Engineer: The target is the rRNA maturation RNase YbeY from Chlamydiifrater.

Target sequence: MKVFVSNRQKSVPISSQSVKRVVGFVIENLSVSTDFLYVHFVGERALAKLHSQLFNDPSLTDTITVPIDAPGEPCSPHVLGEIFIDPKAAQRYLSKKAKEITHEALYEEITRYLVHSILHLVGYDDIDPKDRKRMKTKENFYLSMLKEADLIIKA

Starting binder sequence: MSLSKEEKLEKIVEKLKESIAEKRAKIEEFLLERGIPPDSPEAQEIRMKVLHDMFDERIAQLLPELL

Here is the predicted structure of the unmutated complex.
Amino acid sequence: MKVFVSNRQKSVPISSQSVKRVVGFVIENLSVSTDFLYVHFVGERALAKLHSQLFNDPSLTDTITVPIDAPGEPCSPHVLGEIFIDPKAAQRYLSKKAKEITHEALYEEITRYLVHSILHLVGYDDIDPKDRKRMKTKENFYLSMLKEADLIIKA
Amino acid sequence: MSLSKEEKLEKIVEKLKESIAEKRAKIEEFLLERGIPPDSPEAQEIRMKVLHDMFDERIAQLLPELL
């Protein structure tokens, strides 16, 4: 599997290698076979523009996830999908909850965004309340495992 | 209003998968024309490079440079 990571924003430093390790751990644990996965870190304006282009909806969002080949689909190369993340959205979210945002809390939340996006690519959704709860449970499971393994996204 | 976000996404993915299928077919034609065995490591390297270049070009069109 090749994980292509690009960082197209400057507000939040992102180690591409740490992102690749997170993806590798989660995909292996899910037992998903794929050749390509794309992860792009982008700014708020770029993500809103992309959201508008794809969905004709200028609403702000923290992530966009584009699934391509389903798990088990017989194609070569297999492309699981494209993930777009605004890591500053994690900072804005945490700022609403606390006066002070630690470095650890920020990068844990960015890692949660990545885990959430991967779960979407493999077929989880969060459309109704039951699915949202299942998604959140899976996010917490993976985030706990990643923290234990010291695999949180790093600057 | 006639299409949900999920339906819009499905449509985008459908068009993208059609483009990928066309590209895959052109790659296989190229391999045949060049006499490259389809189960060879070289064939797989070409498939991976060409398909990645397609995605790299797509990202450049979707995400113009940061300002």
């Amino acid at each position: 599997m090749k994980v292509f990571v690009s960082n197209r924003q400057k507000s939040v430093p992102i180690s591409s290698q740490s992102v690749k390790r997170v993806v590798g751990f989660v995909i292996e644990n899910l037992s998903v076979s794929t050749d390509f996965l794309y992860v792009h870190f982008v700014g708020e304006r770029a993500l809103a523009k992309l959201h508008s282009q794809l969905f004709n909806d200028p609403s702000l969002t923290d992530t966009i996830t584009v699934p391509i080949d389903a798990p088990g689909e017989p194609c070569s190369p297999h492309v699981l999908g494209e993930i777009f993340i605004d890591p500053k959205a994690a900072q804005r979210y945490l700022s609403k909850k606390a006066k002070e945002i630690t470095h650890e809390a920020l990068y844990e939340e960015i890692t949660r965004y990545l885990v959430h996006s991967i779960l979407h690519l493999v077929g989880y959704d969060d459309i109704d309340p039951k699915d949202r709860k299942r998604m959140k449970t899976k996010e917490n499971f993976y985030l706990s495992m990643l923290k234990e393994a010291d695999l949180i996204i790093k600057a | 209003m006639s299409l949900s976000k999920e339906e819009k996404l499905e449509k985008i993915v459908e068009k993208l998968k059609e483009s990928i299928a066309e590209k895959r077919a052109k790659i296989e034609e190229f391999l045949l024309e060049r006499g490259i065995p389809p189960d060879s490591p070289e064939a797989q390297e070409i498939r991976m490079k060409v398909l990645h270049d397609m995605f790299d070009e797509r990202i450049a069109q979707l995400l113009p440079e940061l300002l």

Analyst: All structures and binding effects here are computed estimates, and none has been tested by experiment.

Engineer: The first trial gives the binder glutamate in place of Lys5 and phenylalanine in place of Leu9. What happens?

Analyst: Predicted affinity increases, and this becomes the working design. Both sites lie in the binder's first helix. Leu9 rests on the target's Phe55 and Pro67, and the larger ring also reaches Leu54 and Val66. Glu5 gives up a hydrogen bond to the target's His51 and a salt bridge to Asp57, whose negative charge it now faces. The fuller hydrophobic contact probably outweighs that cost.

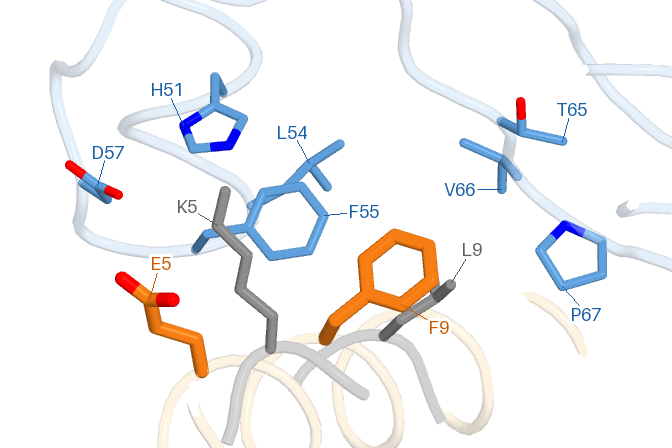
Phenylalanine in place of Leu9 and glutamate in place of Lys5 near target Leu54, Phe55, Asp57 and Pro67, with old side chains gray, new ones orange and target residues blue. Throughout, dashed lines are the polar contacts of just the one model drawn; some don't hold up in repeat predictions, and the text doesn't count them.

Engineer: What about valine in place of Phe9, with lysine in place of Arg24?

Analyst: Predicted affinity decreases sharply, and no reliable binding pose emerges. Valine is probably too short to span the ring's patch. Lysine keeps the charge of Arg24, but may not match its combination of a salt bridge to the target's Asp69 and a hydrogen bond to the Pro77 backbone.

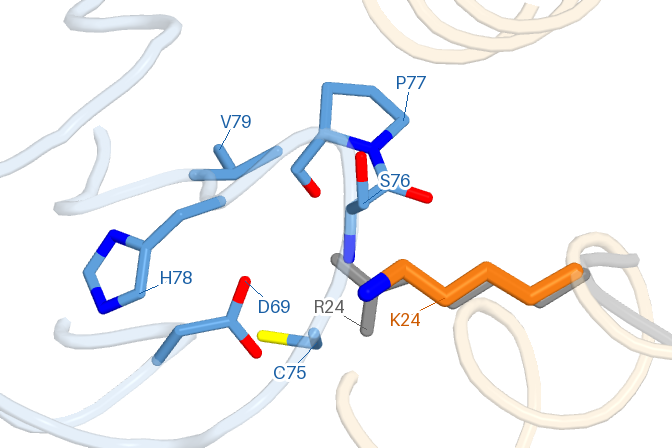
Lysine in place of Arg24, overlaid on the earlier pose, near target Asp69, Cys75 and Pro77.

Engineer: And phenylalanine in place of Glu5, with tyrosine in place of the binder's Phe55?

Analyst: The predicted effect is strongly negative. The binder's Phe55, in its second helix, sits against the target's Tyr38, Ile68, Val79 and Glu82. Tyrosine loses Ile68, and the binder's Arg58 loses its salt bridge to Glu82. Phe5 does touch the target's Phe55, so the added hydroxyl may be the problem, though the mutations aren't separated.

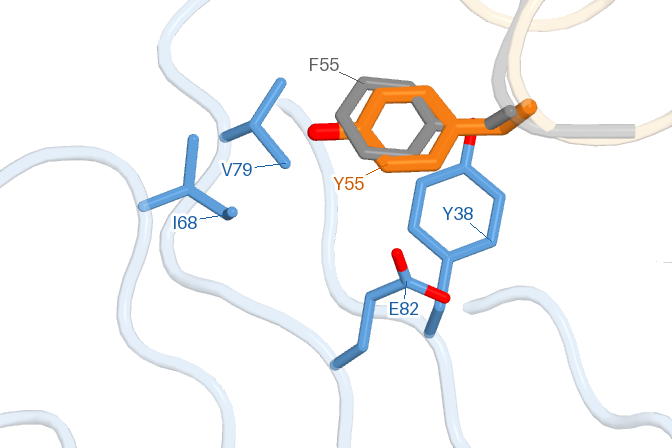
Tyrosine in place of binder Phe55, with target Tyr38, Ile68, Val79 and Glu82.

Engineer: How does methionine in place of the binder's Phe55 fare, with lysine in place of Leu66?

Analyst: Predicted affinity is essentially unchanged, so the working design stays. Methionine holds the target's Tyr38 and Glu82 but lets go of Ile68 and Val79, while the binder's Leu51 picks up Val79. Lys66, in the binder's tail, leaves the target's Ala46 and only grazes Arg8. A flexible, nonpolar chain seems an adequate substitute for the ring.

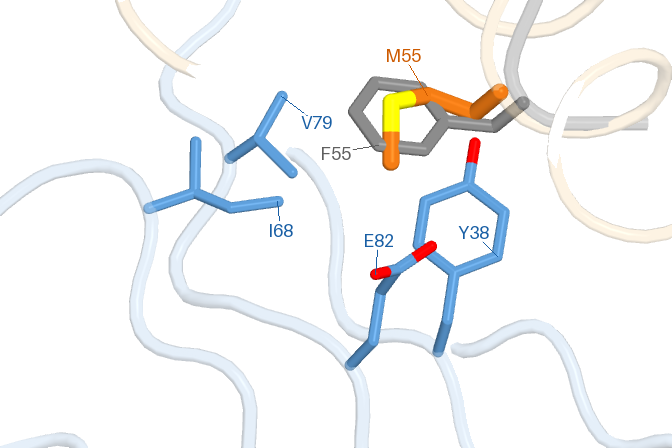
Methionine in place of binder Phe55, with target Tyr38, Ile68, Val79 and Glu82.

Engineer: Suppose it's histidine in place of that Phe55, plus isoleucine in place of Leu63.

Analyst: That pair is expected to reduce affinity. Histidine keeps the target's Tyr38 and hydrogen-bonds to Glu82, but loses Ile68 and Val79. Ile63 gains contact with the target's Phe84. A polar ring may suit this largely hydrophobic site poorly, even with a hydrogen bond.

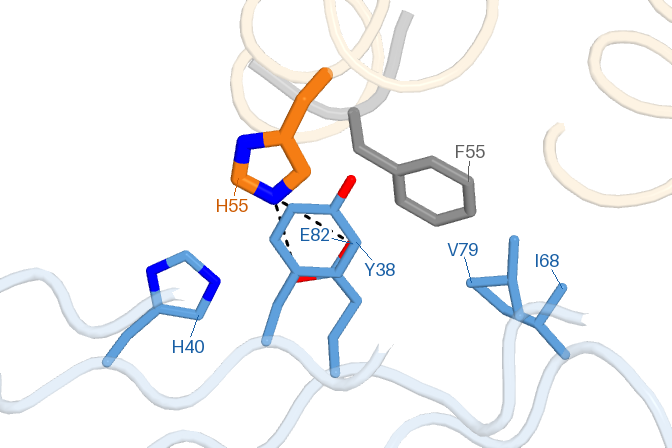
Histidine in place of binder Phe55, with target Tyr38, Ile68, Val79 and Glu82.

Engineer: What comes of phenylalanine in place of Arg47 and methionine in place of Leu63?

Analyst: A large decrease in predicted affinity. Both old residues barely reach the target, whereas Phe47 meets its Pro77 and Met63 its Ala46 and Leu50. However, the binder's Met48 and Leu51 lose Pro77, and its Gln44 loses a hydrogen bond to Ser76. The new ring may be displacing its neighbors.

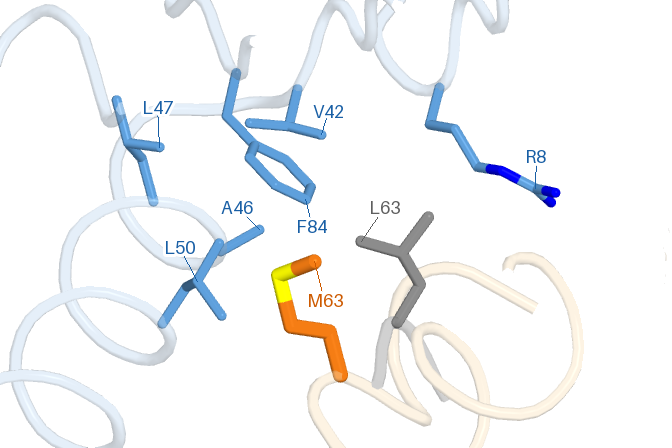
Methionine in place of Leu63, near target Ala46, Leu50 and Phe84.

Engineer: Next is phenylalanine in place of Glu6 and valine in place of Arg58.

Analyst: Here predicted affinity decreases steeply. Glu6 only brushes the target's Ile127, and Phe6 finds no lasting partner. Val58 gives up the salt bridge to the target's Glu82, and the binder's His52 loses Phe36. Valine's branching is also unfavorable in helices, which could contribute.

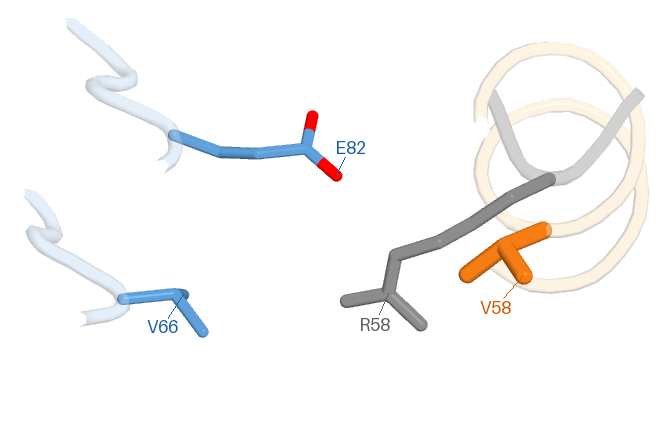
Valine in place of Arg58, near target Val66 and Glu82.

Engineer: What about lysine in place of His52, methionine in place of the binder's Phe55 and serine in place of Arg58?

Analyst: The predicted effect is neutral, and none is kept. Lys52 lies along the target's Phe4, Phe36 and Tyr38 as histidine does, without the hydrogen bond to Tyr38. Met55 trades Val79 for Phe36. Ser58 loses the Glu82 salt bridge, so that bridge seems dispensable, although new hydrogen bonds from the binder's Lys8 may compensate.

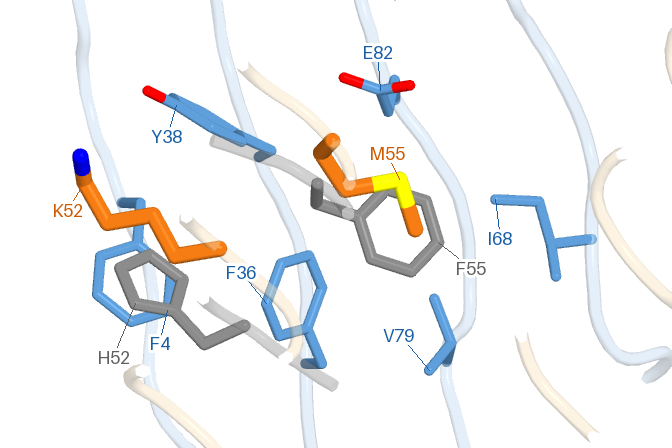
Methionine in place of binder Phe55 and lysine in place of His52, with target Phe4, Phe36, Tyr38 and Glu82.

Engineer: And valine in place of Leu51, with tyrosine in place of Leu66?

Analyst: Predicted affinity stays about level, and the working design stands. Val51 adds the target's Phe36 to the existing Pro77 contact, but the binder's Met48 loses Pro77, and Tyr66 leaves Ala46 without finding another partner. These changes may cancel.

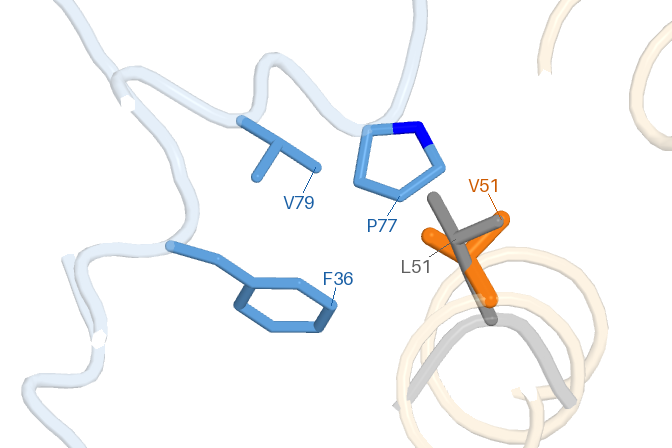
Valine in place of Leu51, with target Phe36, Pro77 and Val79.

Engineer: How about serine in place of Glu5 and isoleucine in place of Leu51?

Analyst: They are expected to enhance affinity, and both enter the working design. Serine removes the negative charge beside the target's Asp57 and hydrogen-bonds to the backbone of its Phe55. The binder's Lys8 gains hydrogen bonds to the target's Ser52 and Gln53 backbones, while Ile51 reaches both Phe36 and Pro77. Relieved repulsion and closer packing could both help.

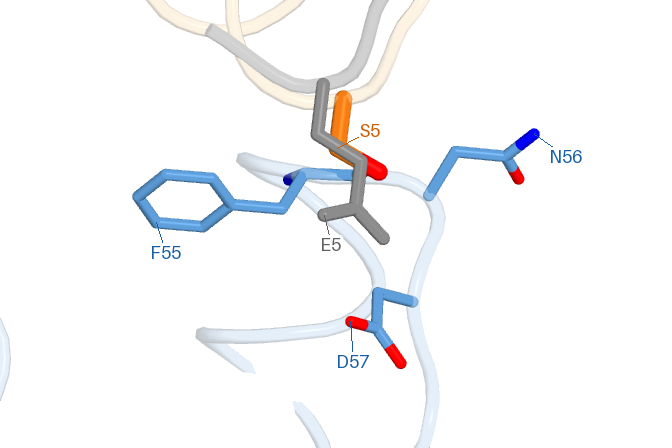
Serine in place of Glu5, with target Phe55, Asn56 and Asp57.

Engineer: Now take threonine in place of Lys8, leucine in place of Met48 and leucine in place of the binder's Phe55.

Analyst: The predicted effect is negative. Lys8 runs along the target's Leu54, Phe55 and Asn56 and makes those backbone hydrogen bonds, but the shorter threonine touches only Phe55. Leu48 loses the target's Lys2, and Leu55 loses Ile68 and Glu82. All three shed contacts, so the cause is ambiguous.

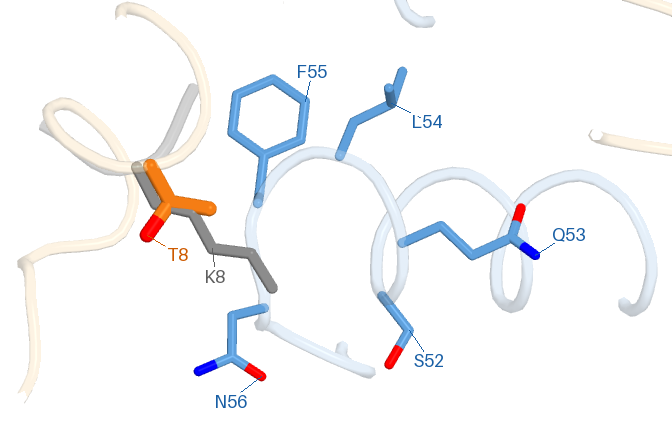
Threonine in place of Lys8, with target Ser52, Gln53, Leu54, Phe55 and Asn56.

Engineer: What follows from histidine in place of Lys8, tryptophan in place of Arg24 and glutamine in place of Leu66?

Analyst: Predicted affinity decreases. His8 keeps most of lysine's contacts but not the bond to the target's Ser52. Trp24 lies against the target's Phe36 and Pro77, sacrificing the Asp69 salt bridge and the backbone hydrogen bond. Gln66 leaves the target's Arg8. The added aromatic contact apparently can't repay these losses.

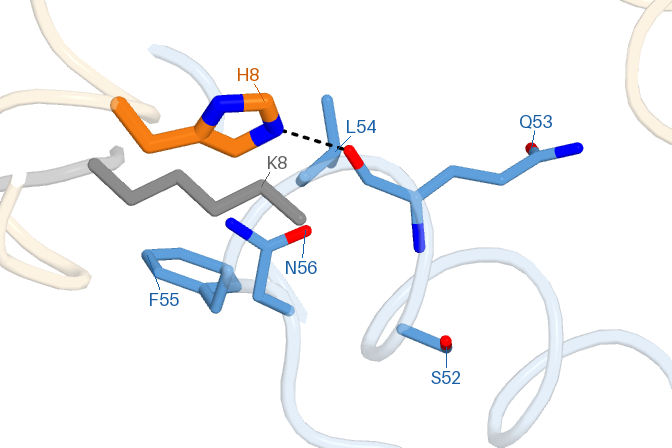
Histidine in place of Lys8, with target Ser52, Gln53, Leu54, Phe55 and Asn56.

Engineer: And asparagine in place of Ser5, lysine in place of Leu63 and glutamine in place of Glu65?

Analyst: This set is expected to reduce affinity. Asn5 touches the target's Phe55 and Asn56 but lacks serine's hydrogen bond, and the binder's Lys8 loses its backbone bonds too. Lys63 puts a positive charge beside the target's Arg8, which is probably unfavorable. Gln65, like the glutamate, makes only glancing contact.

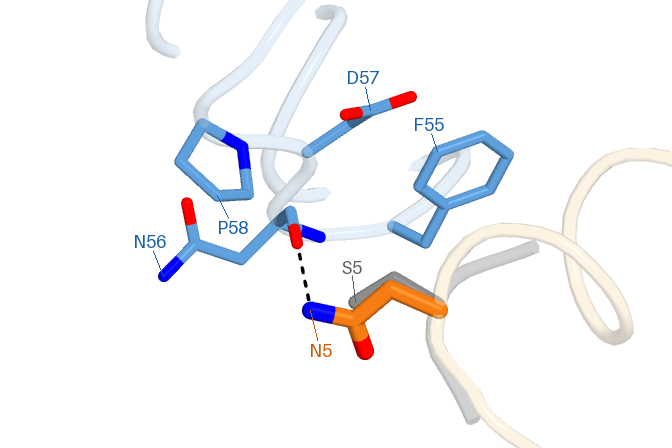
Asparagine in place of Ser5, with target Phe55, Asn56 and Asp57.

Engineer: What does leucine in place of Met48 do with arginine in place of Gln61?

Analyst: The predicted effect is negative. Leu48 keeps the target's Phe36 and Pro77 and exchanges Lys2 for Asp35. Neither residue at binder position 61 holds a steady contact. The contacts don't explain this result.

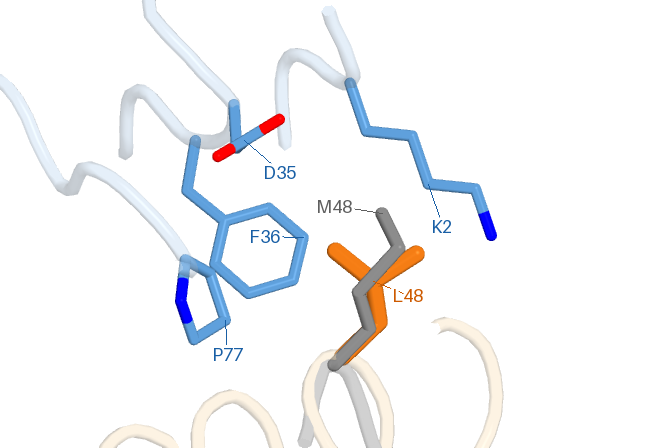
Leucine in place of Met48, with target Lys2, Asp35, Phe36 and Pro77.

Engineer: And leucine in place of Met48 alongside lysine in place of His52 and threonine in place of Ile59?

Analyst: Predicted affinity increases, and all three join the working design. Leu48 now touches the target's Lys2, Asp35, Phe36 and Pro77 together. Lys52 keeps histidine's aromatic neighbors, though not its hydrogen bond. Thr59 largely withdraws from the target's Arg8, His40 and Phe84. Elsewhere, the binder's Gln44 switches its hydrogen bond from Ser76 to Asp35, and Lys8 gains one to Asn56. Leu48 and Lys52 have each appeared without a gain, so Thr59 or the combination may let the helix settle better.

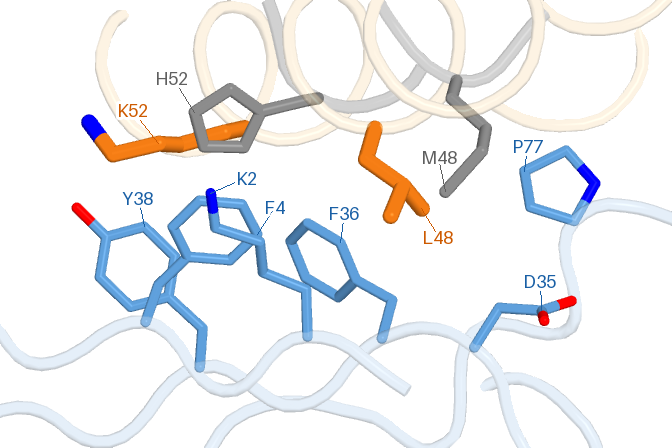
Leucine in place of Met48 and lysine in place of His52, with target Lys2, Phe4, Asp35, Phe36, Tyr38 and Pro77.

Engineer: What about alanine in place of Phe9 and tryptophan in place of Asp56?

Analyst: Predicted affinity decreases drastically, with no dependable pose for the complex. Alanine can hardly cover the target patch from Leu54 to Pro67 as the ring does. Tryptophan replaces a small residue that hydrogen-bonds to the target's Tyr38, and may crowd that site.

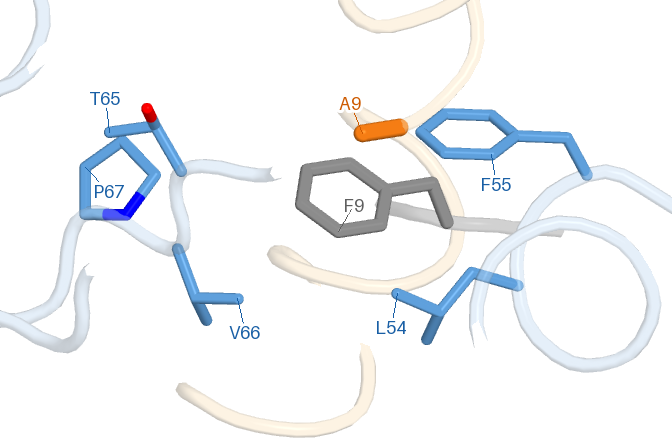
Alanine in place of Phe9, with target Leu54, Phe55, Val66 and Pro67.

Engineer: How do alanine in place of Val13 and proline in place of Glu65 fare?

Analyst: They are expected to reduce affinity greatly. Val13 only skims the target's Val66 and Pro67, so Ala13 gives up little directly. Pro65 removes a salt bridge to the target's Lys49, and the binder's Leu62 loses its backbone hydrogen bond to Gln53. Proline's rigidity may be reshaping the tail.

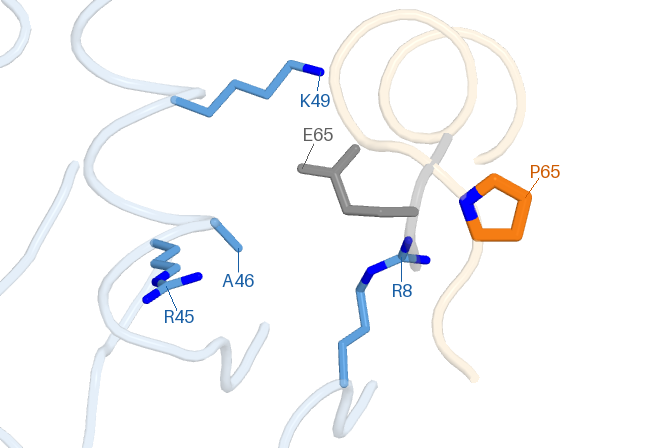
Proline in place of Glu65, near target Arg8, Ala46 and Lys49.

Engineer: And methionine in place of Phe9, with asparagine in place of Gln44?

Analyst: The predicted effect is negative. Met9 retains only the target's Phe55, losing Leu54, Val66 and Pro67. Asn44, one carbon shorter than glutamine, no longer bonds to the target's Asp35. Both substitutes seem to lack the needed shape or reach.

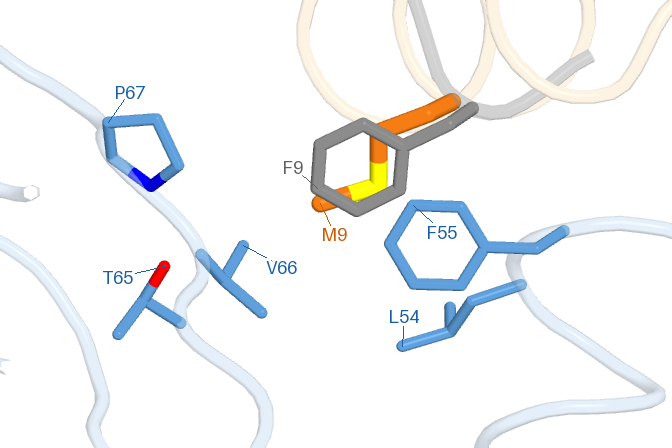
Methionine in place of Phe9, with target Leu54, Phe55, Val66 and Pro67.

Engineer: What about proline in place of Ser5 and proline in place of Arg58?

Analyst: Predicted affinity decreases by a wide margin. Pro5 still touches the target's Phe55 but loses the hydrogen bond, and the binder's Lys8 loses Leu54 and its bond to Asn56. Pro58 meets the target's Phe84, whereas Arg58 by now only brushes Leu54. Both prolines sit in helices and lack a backbone amide hydrogen, so distortion is plausible, especially at 58.

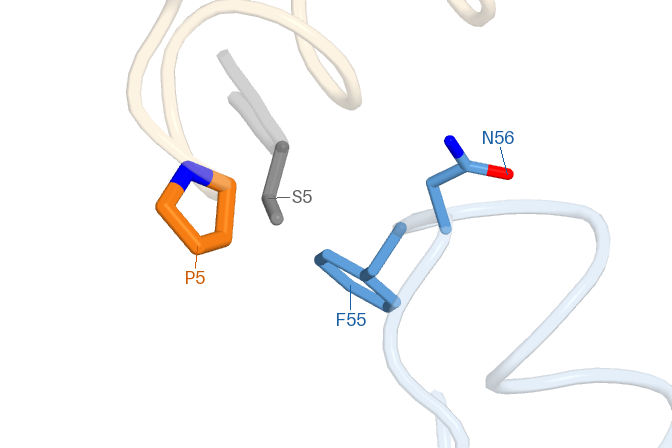
Proline in place of Ser5, with target Phe55 and Asn56.

Engineer: Which design is best overall?

Analyst: The working design carrying Ser5, Phe9, Leu48, Ile51, Lys52 and Thr59. Its modeled interface is confident, and its predicted affinity is far above that of the start.

Final binder sequence: MSLSSEEKFEKIVEKLKESIAEKRAKIEEFLLERGIPPDSPEAQEIRLKVIKDMFDERTAQLLPELL

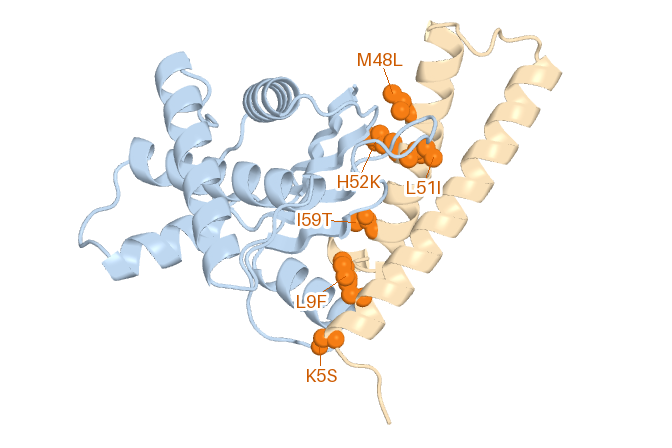
The whole final complex, with the target pale blue, the binder pale orange and side chains that differ from the start as orange spheres.

Engineer: So what does this target want from a binder?

Analyst: The predictions favor two hydrophobic anchors edged with polar contacts, though no mutation is tested alone. On the first helix, they favor phenylalanine at 9, covering the target's Leu54, Phe55, Val66 and Pro67. Beside it, a small hydrogen-bonding residue at 5 and a long lysine at 8 engage the target's backbone. Farther along, arginine at 24 pairs with the target's Asp69.

On the second helix, they favor aliphatic residues at 48 and 51 and a long chain at 52, over the target's face formed by Phe4, Phe36, Tyr38 and Pro77. Binder position 55 suits phenylalanine or methionine. Gln44, Asp56 and Glu65 supply polar links to the target's Asp35, Tyr38 and Lys49, while position 66 tolerates some variety.

They disfavor smaller residues at 9, polar rings at 55, prolines in the helices or at 65, and like charges beside the target's Asp57 or Arg8. Adding aromatic bulk at the interface edges brings no predicted gain in these combinations.